The target is the protein component of bacterial ribonuclease P, the enzyme that trims the 5′ ends of precursor tRNAs. The binding site spans several strands and the neighboring helices and loops, where hydrophobic side chains lie among lysines and arginines.

Target sequence: MLKGVDAGTELPARDRSGLAAASARSVMPSQHPERLGREHRLRSGRDFVLVKQDGRPLRGRHCLMLVAARPGEPTRVGFIASKKGVGGAVERNRRRLREIVRRRWPRVARQGYWFVIVAFRSAIGAPHQELADDIERLLAEAGALAPIGSLGHP

The starting design is an 85-residue minibinder that meets this site with an N-terminal loop and two helices.

Starting sequence: NEEKTPEELTASELADFILAFGRRYVRNGVESGSKAGLIRGIEIAIDSLQRFANDFFPDPNNIHHQRIEARVARYKKLLAKVKAQ

Structure prediction before any mutation:
């Protein structure tokens, strides 16, 4: 898989040809395992309504999460930010939450979970590690984190 | 002009989501099958709703702030009744 044949293409099931210069050409999922592309995000208001209706609530110190079981569906995440009138701090918190989840995406179960995450204002001043620990604990509590060894063997 | 992404909600949709979150915590408390679980669920709902009302709709004249505060008041009455049993 070359950059010209790109990650996240419509060919997620492509094989991993054994080219030495193109090592680890696992093109079926994205070649950028920490990327939260459109396939990994809730895509419509209907998706948010389903999580709202069926989601199990999880509360952290700085954020809330609803998680709905979606067996056989790709895992997806949504981040709630208010529209105008709540200021840039809320948008910055949404970006921080997205970045924290993006970096952990390789450890998140590939199927079966739809999440919605909303930050309290307290997240604005929280140290990054505190917010990240909060999110990781919630993902684990949801049952969505795979043990690190299960992602692959050396 | 502001663009709506799939991850964005209108103010009304956000308020509806917040209110639903509170209902889910109360429901979770009921489903725990214990008085202690019910109390904890109601308390979490109250705290979460109050924080979100202040965080996302800080103007007390905002209709969505008022909607959420009205729910908090009902949960506080419920909490008092459950504790008295």
């Amino acid at each position: 898989m070359l950059k010209g044949v790109d990650a996240g293409t419509e060919l997620p099931a492509r094989d991993r040809s054994g080219l030495a210069a193109a090592s680890a050409r696992s093109v079926m999922p994205s070649q950028h395992p920490e990327r939260l592309g459109r396939e990994h995000r809730l895509r419509s208001g209907r998706d948010f309504v389903l999580v709202k209706q069926d989601g199990r609530p999880l509360r952290g110190r700085h954020c809330l999460m609803l998680v709905a079981a979606r067996p056989g569906e790709p895992t997806r995440v949504g981040f709630i930010a208010s529209k105008k009138g709540v200021g840039g701090a809320v948008e910055r918190n949404r970006r921080r939450l997205r970045e924290i989840v993006r970096r952990r995406w390789p450890r998140v179960a590939r199927q079966g979970y739809w999440f919605v995450i909303v930050a309290f204002r307290s997240a604005i001043g929280a140290p990054h590690q505190e917010l990240a620990d909060d999110i990781e604990r919630l993902l684990a509590e949801a049952g969505a984190l795979a043990p690190i060894g299960s992602l692959g063997h050396p | 002009n502001e663009e709506k992404t799939p991850e964005e909600l209108t103010a009304s949709e956000l308020a509806d989501f917040i209110l639903a979150f509170g209902r889910r915590y109360v429901r979770n408390g009921v489903e725990s099958g214990s008085k202690a679980g019910l109390i904890r669920g109601i308390e979490i709902a109250i705290d979460s709703l109050q924080r979100f009302a202040n965080d996302f709709f800080p103007d007390p004249n905002n209709i969505h702030h008022q909607r959420i505060e009205a729910r908090v008041a009902r949960y506080k009455k419920l909490l008092a009744k459950v504790k008295a049993q």

All structures and outcomes here are computed from models of the interface, and none is measured. Each variant is built on and compared with the template, the best design so far, which changes only when a variant improves on it.

## Variant 1: position 7

The binder's loop residue E7 forms salt bridges with target R41, R94 and R98 and rests on F79. Would E to G at position 7 be expected to mature affinity?

No, predicted affinity stays about flat. G7 has no stable contact, the pose shifts, and binder L14 and Y25 lose their packing against target S82 and R59, respectively. The contacts do not explain why this costs so little.

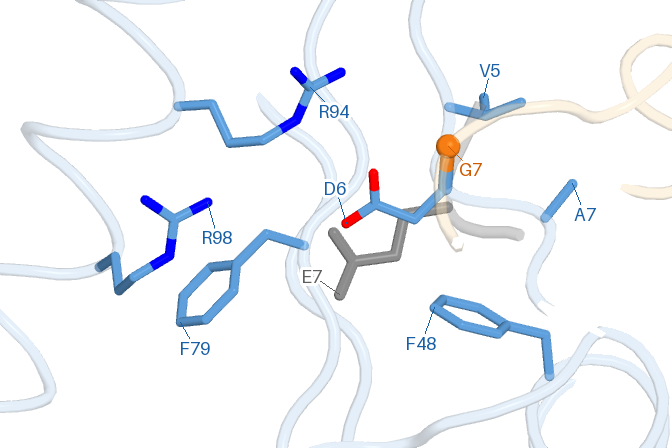
E to G at position 7, with the old side chain in gray, the new residue in orange, and target residues including F79, R94 and R98 in blue. These views use one predicted model apiece and draw its polar contacts as dashes; the discussion ignores those that don't recur across predictions.

## Variant 2: position 21

In the binder's first helix, F21 lies against target P57, L64 and L66. Is G in its place predicted to be affinity-enhancing, affinity-reducing or neutral?

Strongly affinity-reducing, and no reliable pose emerges. Glycine probably leaves this hydrophobic patch uncovered and may also loosen the helix.

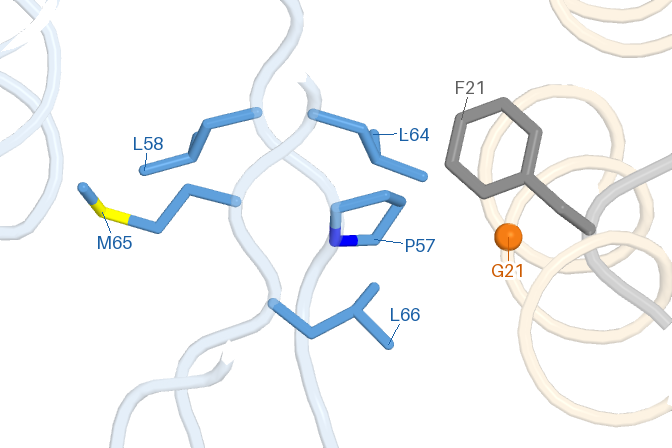
F to G at position 21, beside target P57, L64 and L66.

## Variant 3: positions 6 and 17

The binder's loop residue P6 touches target L42 and R43, while its first-helix F17 contacts target K52, L66, I80, V116 and V118. What would you anticipate from P to E at position 6 with F to I at position 17?

A decline in predicted binding. E6 meets target F79 and R94 and forms a salt bridge with R98, while I17 reaches only target K52. Lost packing may outweigh the new charge pair, but neither mutation is tested alone.

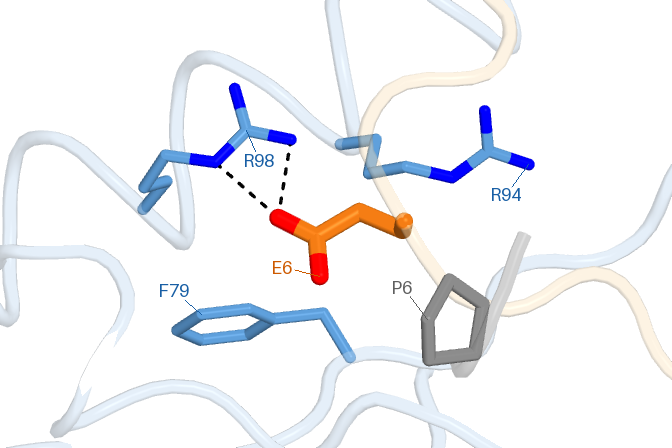
P to E at position 6 near target F79, R94 and R98, with the old binder overlaid on the new pose.

## Variant 4: position 17

Binder F17 sits between target K52 and a hydrophobic group that includes L66 and I80. Will the modelled target be bound less tightly after F to Q at position 17?

Yes, far less tightly, and the binder's placement becomes uncertain. A polar amide is probably a poor match for this greasy surface.

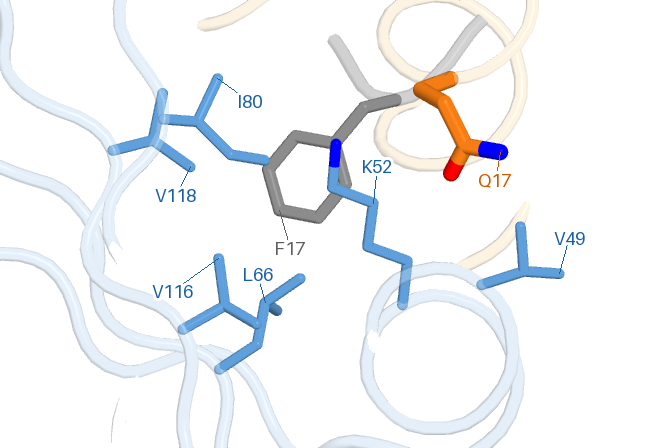
F to Q at position 17, among target K52, L66, I80, V116 and V118.

## Variant 5: positions 16 and 55

The binder's first-helix D16 grazes target K52, and its second-helix D55 leans on target R121 and hydrogen-bonds to its backbone. Would D to E at position 16 with D to W at position 55 mature affinity?

No, computed affinity is about level. E16 has no steady partner, while W55 contacts target V90, F120, R121 and I124 and hydrogen-bonds to the A119 backbone. Binder L14 loses touch with target S82, so gains and losses may cancel.

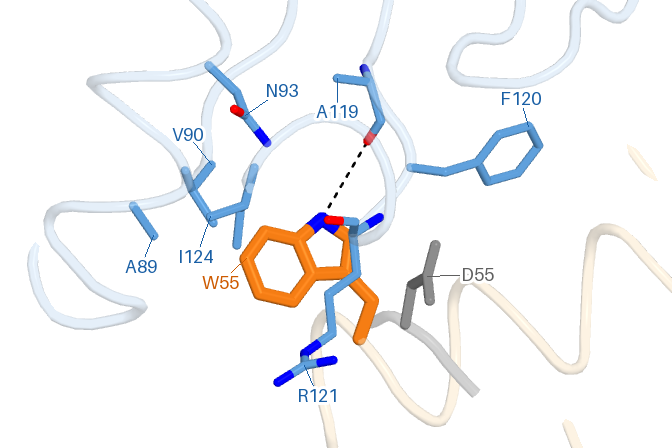
D to W at position 55, near target V90, A119, F120, R121 and I124.

## Variant 6: position 17

The ring of binder F17 covers target L66, I80, V116 and V118. How would you classify F to D at position 17: enhancing, reducing or neutral?

It sharply reduces predicted affinity and leaves no dependable pose. Burying a carboxylate against nonpolar side chains likely costs too much lost hydration.

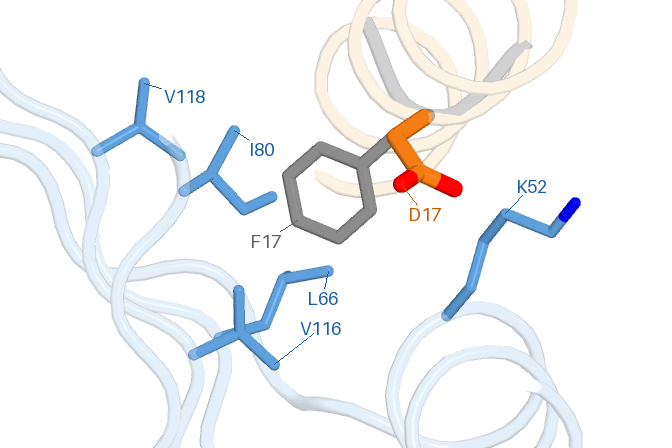
F to D at position 17, overlaid on the earlier pose beside target K52, L66 and I80.

## Variant 7: position 20

The small A20, in the binder's first helix, rests against target K52. What outcome would you anticipate from A to K at position 20?

A decline in modelled binding, with the pose unresolved. A long, positive side chain may crowd or repel the target's lysine.

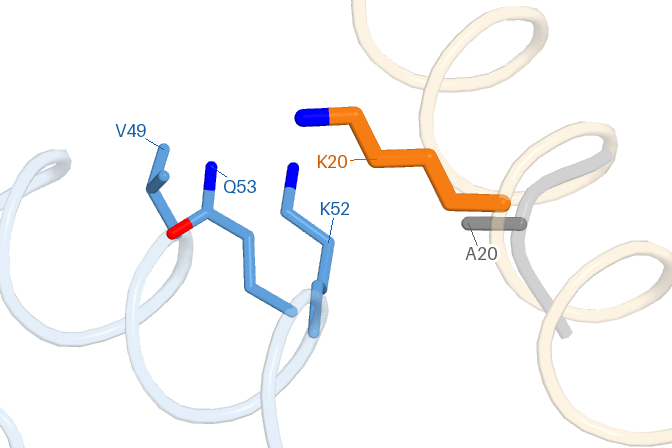
A to K at position 20, near target V49, K52 and Q53.

## Variant 8: positions 17 and 47

Binder F17 covers the patch around target I80, and the second helix's D47 forms a salt bridge with target R59. Will binding be looser after F to D at position 17 with D to G at position 47?

Yes, it is predicted to be much looser, with no trustworthy pose. D17 alone already causes a large loss, so the value of the salt bridge remains unknown.

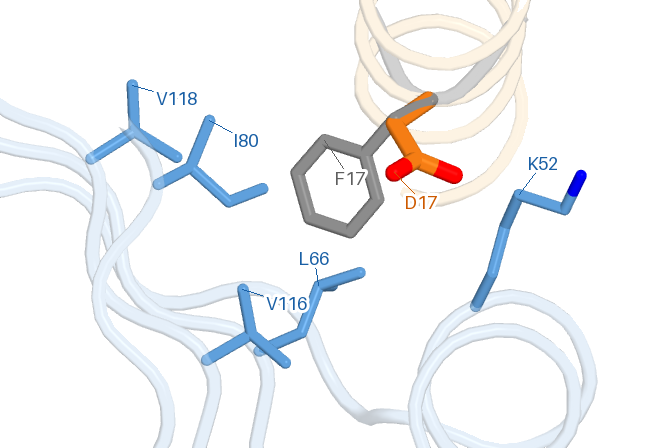
F to D at position 17, placed on the earlier pose among target L66, I80, V116 and V118.

## Variant 9: position 51

In the binder's second helix, R51 lies on target F120, hydrogen-bonds to S122 and the R61 backbone, and sits near the like-charged R59. Would R to I at position 51 count as affinity-maturing?

No, predicted affinity hardly moves. I51 keeps only the contact with target F120. Relief from charge repulsion may offset the lost hydrogen bonds.

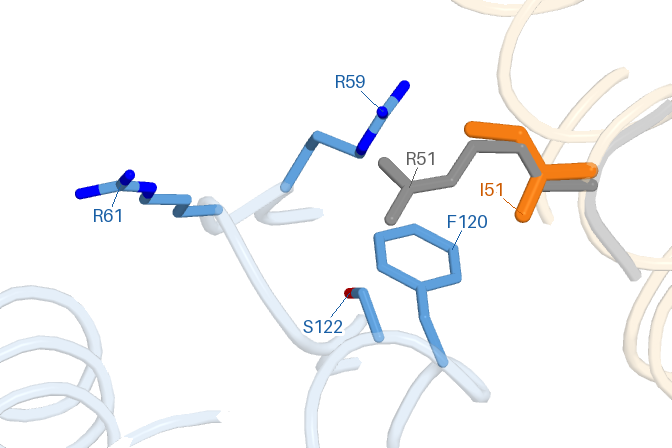
R to I at position 51, with target R59, R61, F120 and S122.

## Variant 10: position 55

Binder D55 touches target R121 and hydrogen-bonds to its backbone. Is D to M at position 55 affinity-enhancing, affinity-reducing or neutral?

Affinity-reducing in the prediction, which gives no firm pose. Methionine probably cannot replace the hydrogen bond, whereas the tryptophan in variant 5 makes one of its own and adds broad packing.

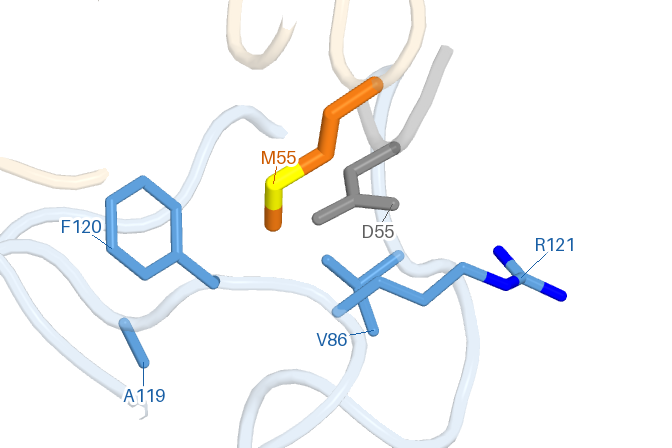
D to M at position 55, near target A119, F120 and R121.

## Variant 11: positions 17 and 24

Binder F17 contacts target K52 and the hydrophobic patch. Further along the first helix, R24 hydrogen-bonds to the backbone of target K52 and Q53 and lies against Q53, D54 and P57. What would you expect from F to I at position 17 with R to K at position 24?

An improvement in predicted binding, and both mutations enter the template. I17 contacts target F48 and K52. K24 keeps the backbone bonds, adds another to target G55, and nestles against G55, P57 and L66. Lysine's compact tip may suit this cluster of carbonyls, though no variant isolates its effect.

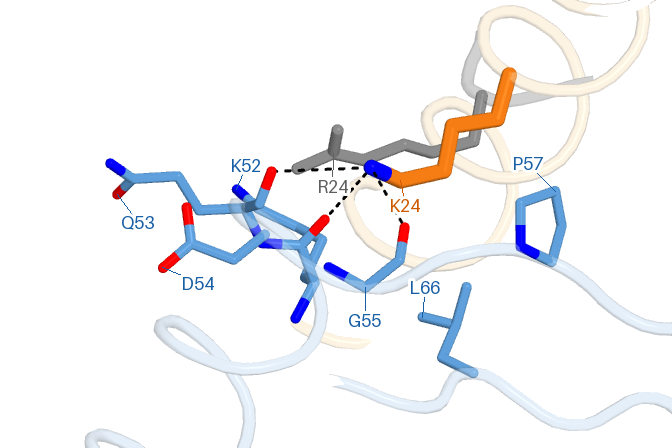
R to K at position 24, with target K52, Q53, G55, P57 and L66.

## Variant 12: positions 44 and 51

On the binder's second helix, I44 rests on target R59, while R51 sits near that arginine and engages target F120 and S122. Will the target be held less tightly after I to L at position 44 with R to A at position 51?

Yes, less tightly in the model. L44 only brushes target R59, and A51 retains just target F120. Thinner packing is a plausible cause, but either mutation could be responsible.

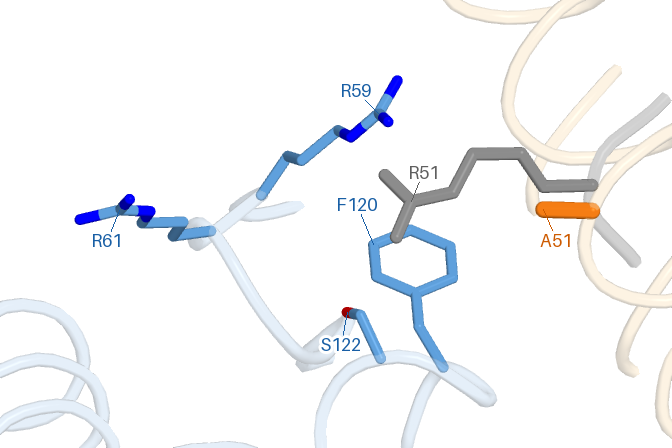
R to A at position 51, near target R59, F120 and S122.

## Variant 13: position 17

Binder I17 touches target F48 and K52. Would I to W at position 17 mature affinity?

No, computed affinity stays about the same. W17 contacts target K52, L66, I80 and V116, and binder P6 gains target S44. The position seems to accept hydrophobic side chains of quite different sizes without rewarding bulk.

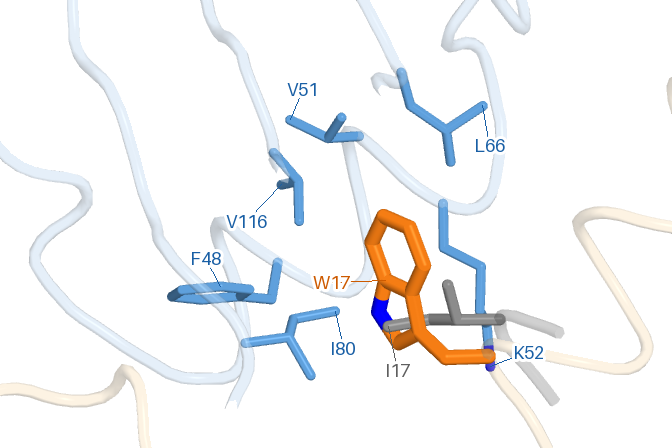
I to W at position 17, among target F48, K52, L66, I80 and V116.

## Variant 14: position 21

Binder F21 fits against target P57, L64, M65 and L66. Does F to Y at position 21 enhance affinity, reduce it or leave it alone?

It greatly reduces predicted affinity, and the binder cannot be placed reliably. Tyrosine adds only a hydroxyl, which probably finds neither room nor a polar partner here.

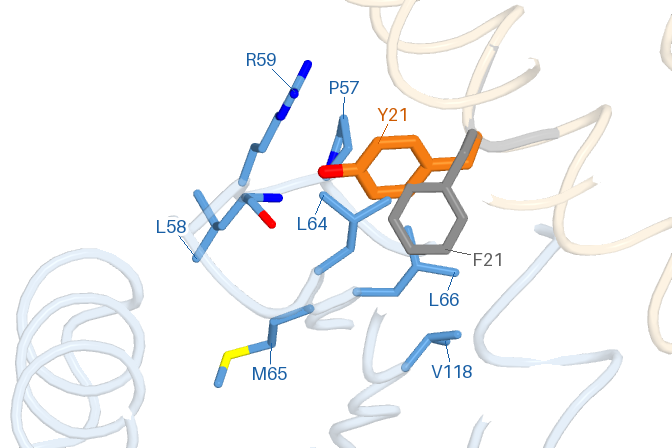
F to Y at position 21, overlaid on the earlier pose with target P57, L64, M65 and L66.

## Variant 15: position 25

In the binder's first helix, Y25 contacts target P57 and R59 and hydrogen-bonds to the R59 backbone. What would you anticipate from Y to F at position 25?

A large predicted improvement, and F25 joins the template. The hydrogen bond is gone, but the ring now lies against target L58 and L64 as well as P57 and R59. Without its hydroxyl, it likely settles more closely onto the strands.

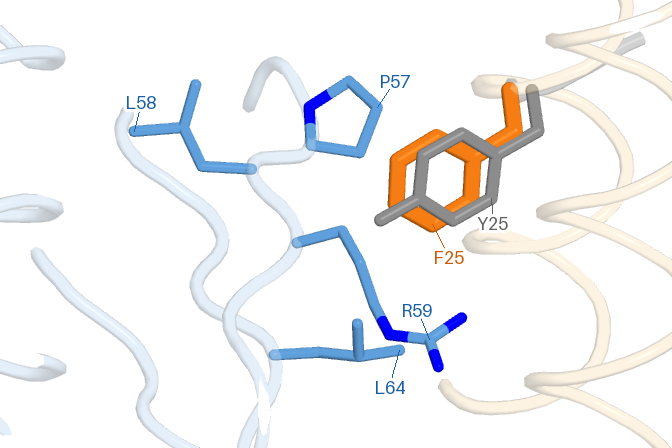
Y to F at position 25, with target P57, L58, R59 and L64.

## Variant 16: position 17

Binder I17 still rests on target F48 and K52. Will binding be less tight after I to R at position 17?

Yes, far less tight by prediction, with no convincing pose. Arginine presumably brings charge onto a nonpolar surface, close to the target's positive K52.

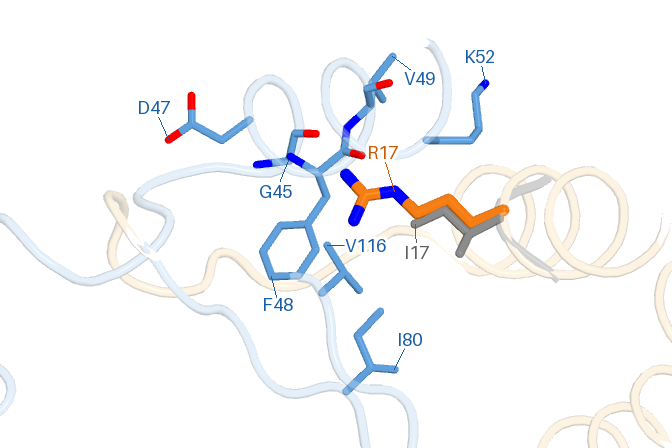
I to R at position 17, set on the earlier pose near target F48, K52 and I80.

## Variant 17: positions 16 and 28

In the binder's first helix, D16 skims target K52 and N28 leans on target P57. Would D to W at position 16 with N to K at position 28 be affinity-maturing?

No, the pair erodes predicted affinity. W16 lies against target K52, and K28 hydrogen-bonds to the backbone of target P57. These contacts do not explain the decline, though a more positive binder may suit this basic target less well.

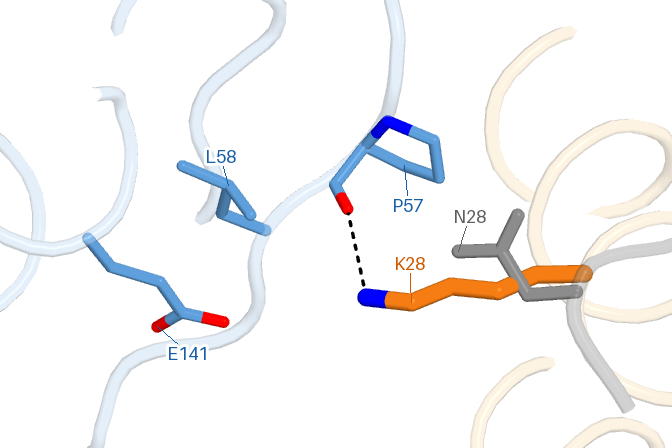
N to K at position 28, near target P57, L58 and E141.

## Variant 18: position 8

The binder's loop residue E8 has no lasting contact with the target. Is E to G at position 8 affinity-enhancing, affinity-reducing or neutral?

Affinity-enhancing in the model, so G8 is carried forward. It only grazes target G45, but binder E7 gains a backbone-to-backbone hydrogen bond with that residue. Binder L9 also reaches target G45 and binder E13 meets target V49, while binder K24 loses its bond to target Q53. Glycine's flexibility probably lets the loop lie closer.

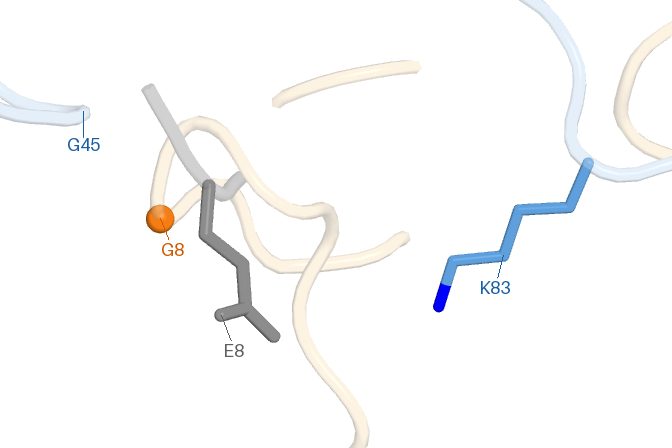
E to G at position 8, with target G45 and K83.

## Variant 19: positions 16 and 52

Binder D16 lightly touches target K52, and the second helix's F52 covers target L64, V118 and F120. What would you expect from D to N at position 16 with F to L at position 52?

Essentially no change in predicted binding. N16 remains marginal, and L52 keeps target L64 and F120 but loses V118. Binder S48 gains contact with target L64, which may compensate.

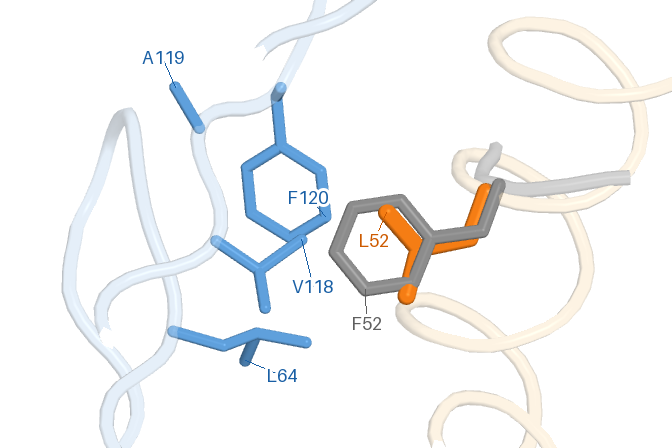
F to L at position 52, beside target L64, V118 and F120.

## The resulting design

Variant 18 is the best overall and is predicted to bind far better than the start. It carries E to G at position 8, F to I at position 17, R to K at position 24 and Y to F at position 25.

Final sequence: NEEKTPEGLTASELADIILAFGRKFVRNGVESGSKAGLIRGIEIAIDSLQRFANDFFPDPNNIHHQRIEARVARYKKLLAKVKAQ

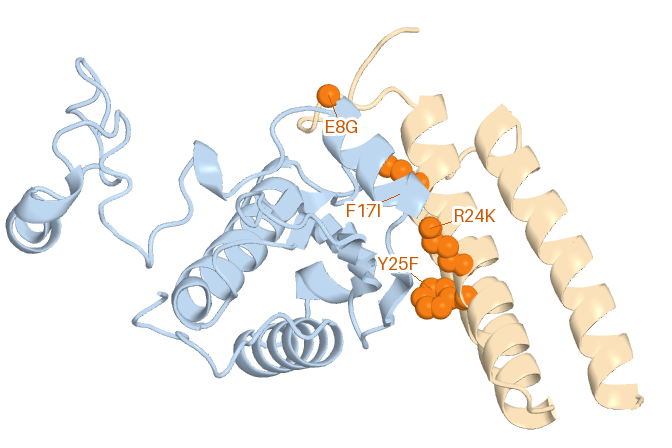
The whole final complex, with the target in pale blue, the binder in pale orange, and side chains that differ from the start as orange spheres.

## What this target wants

The predictions favor a hydrophobic face on the binder's first helix. Phenylalanines at positions 21 and 25 cover the strands around target P57 and L64, and tyrosine is much poorer at both. Position 17 needs a hydrophobic side chain, with isoleucine and tryptophan about equal. Lysine at position 24, favored together with I17, reaches the target's backbone at K52 and G55. In the binder's loop, glycine at position 8 appears to help its neighbors approach target G45.

The second helix covers target F120 through positions 51 and 52 and pairs its D47 with target R59. It tolerates isoleucine at 51 and, in a double mutant, leucine at 52. Position 55 seems to prefer a side chain that can hydrogen-bond to the target's backbone.

The predictions argue against polar or charged residues at position 17, glycine at 21, lysine at 20 and methionine at 55. They also disfavor binder L44 with A51, W16 with K28, and E6 with I17, although those losses can be assigned only to the pairs.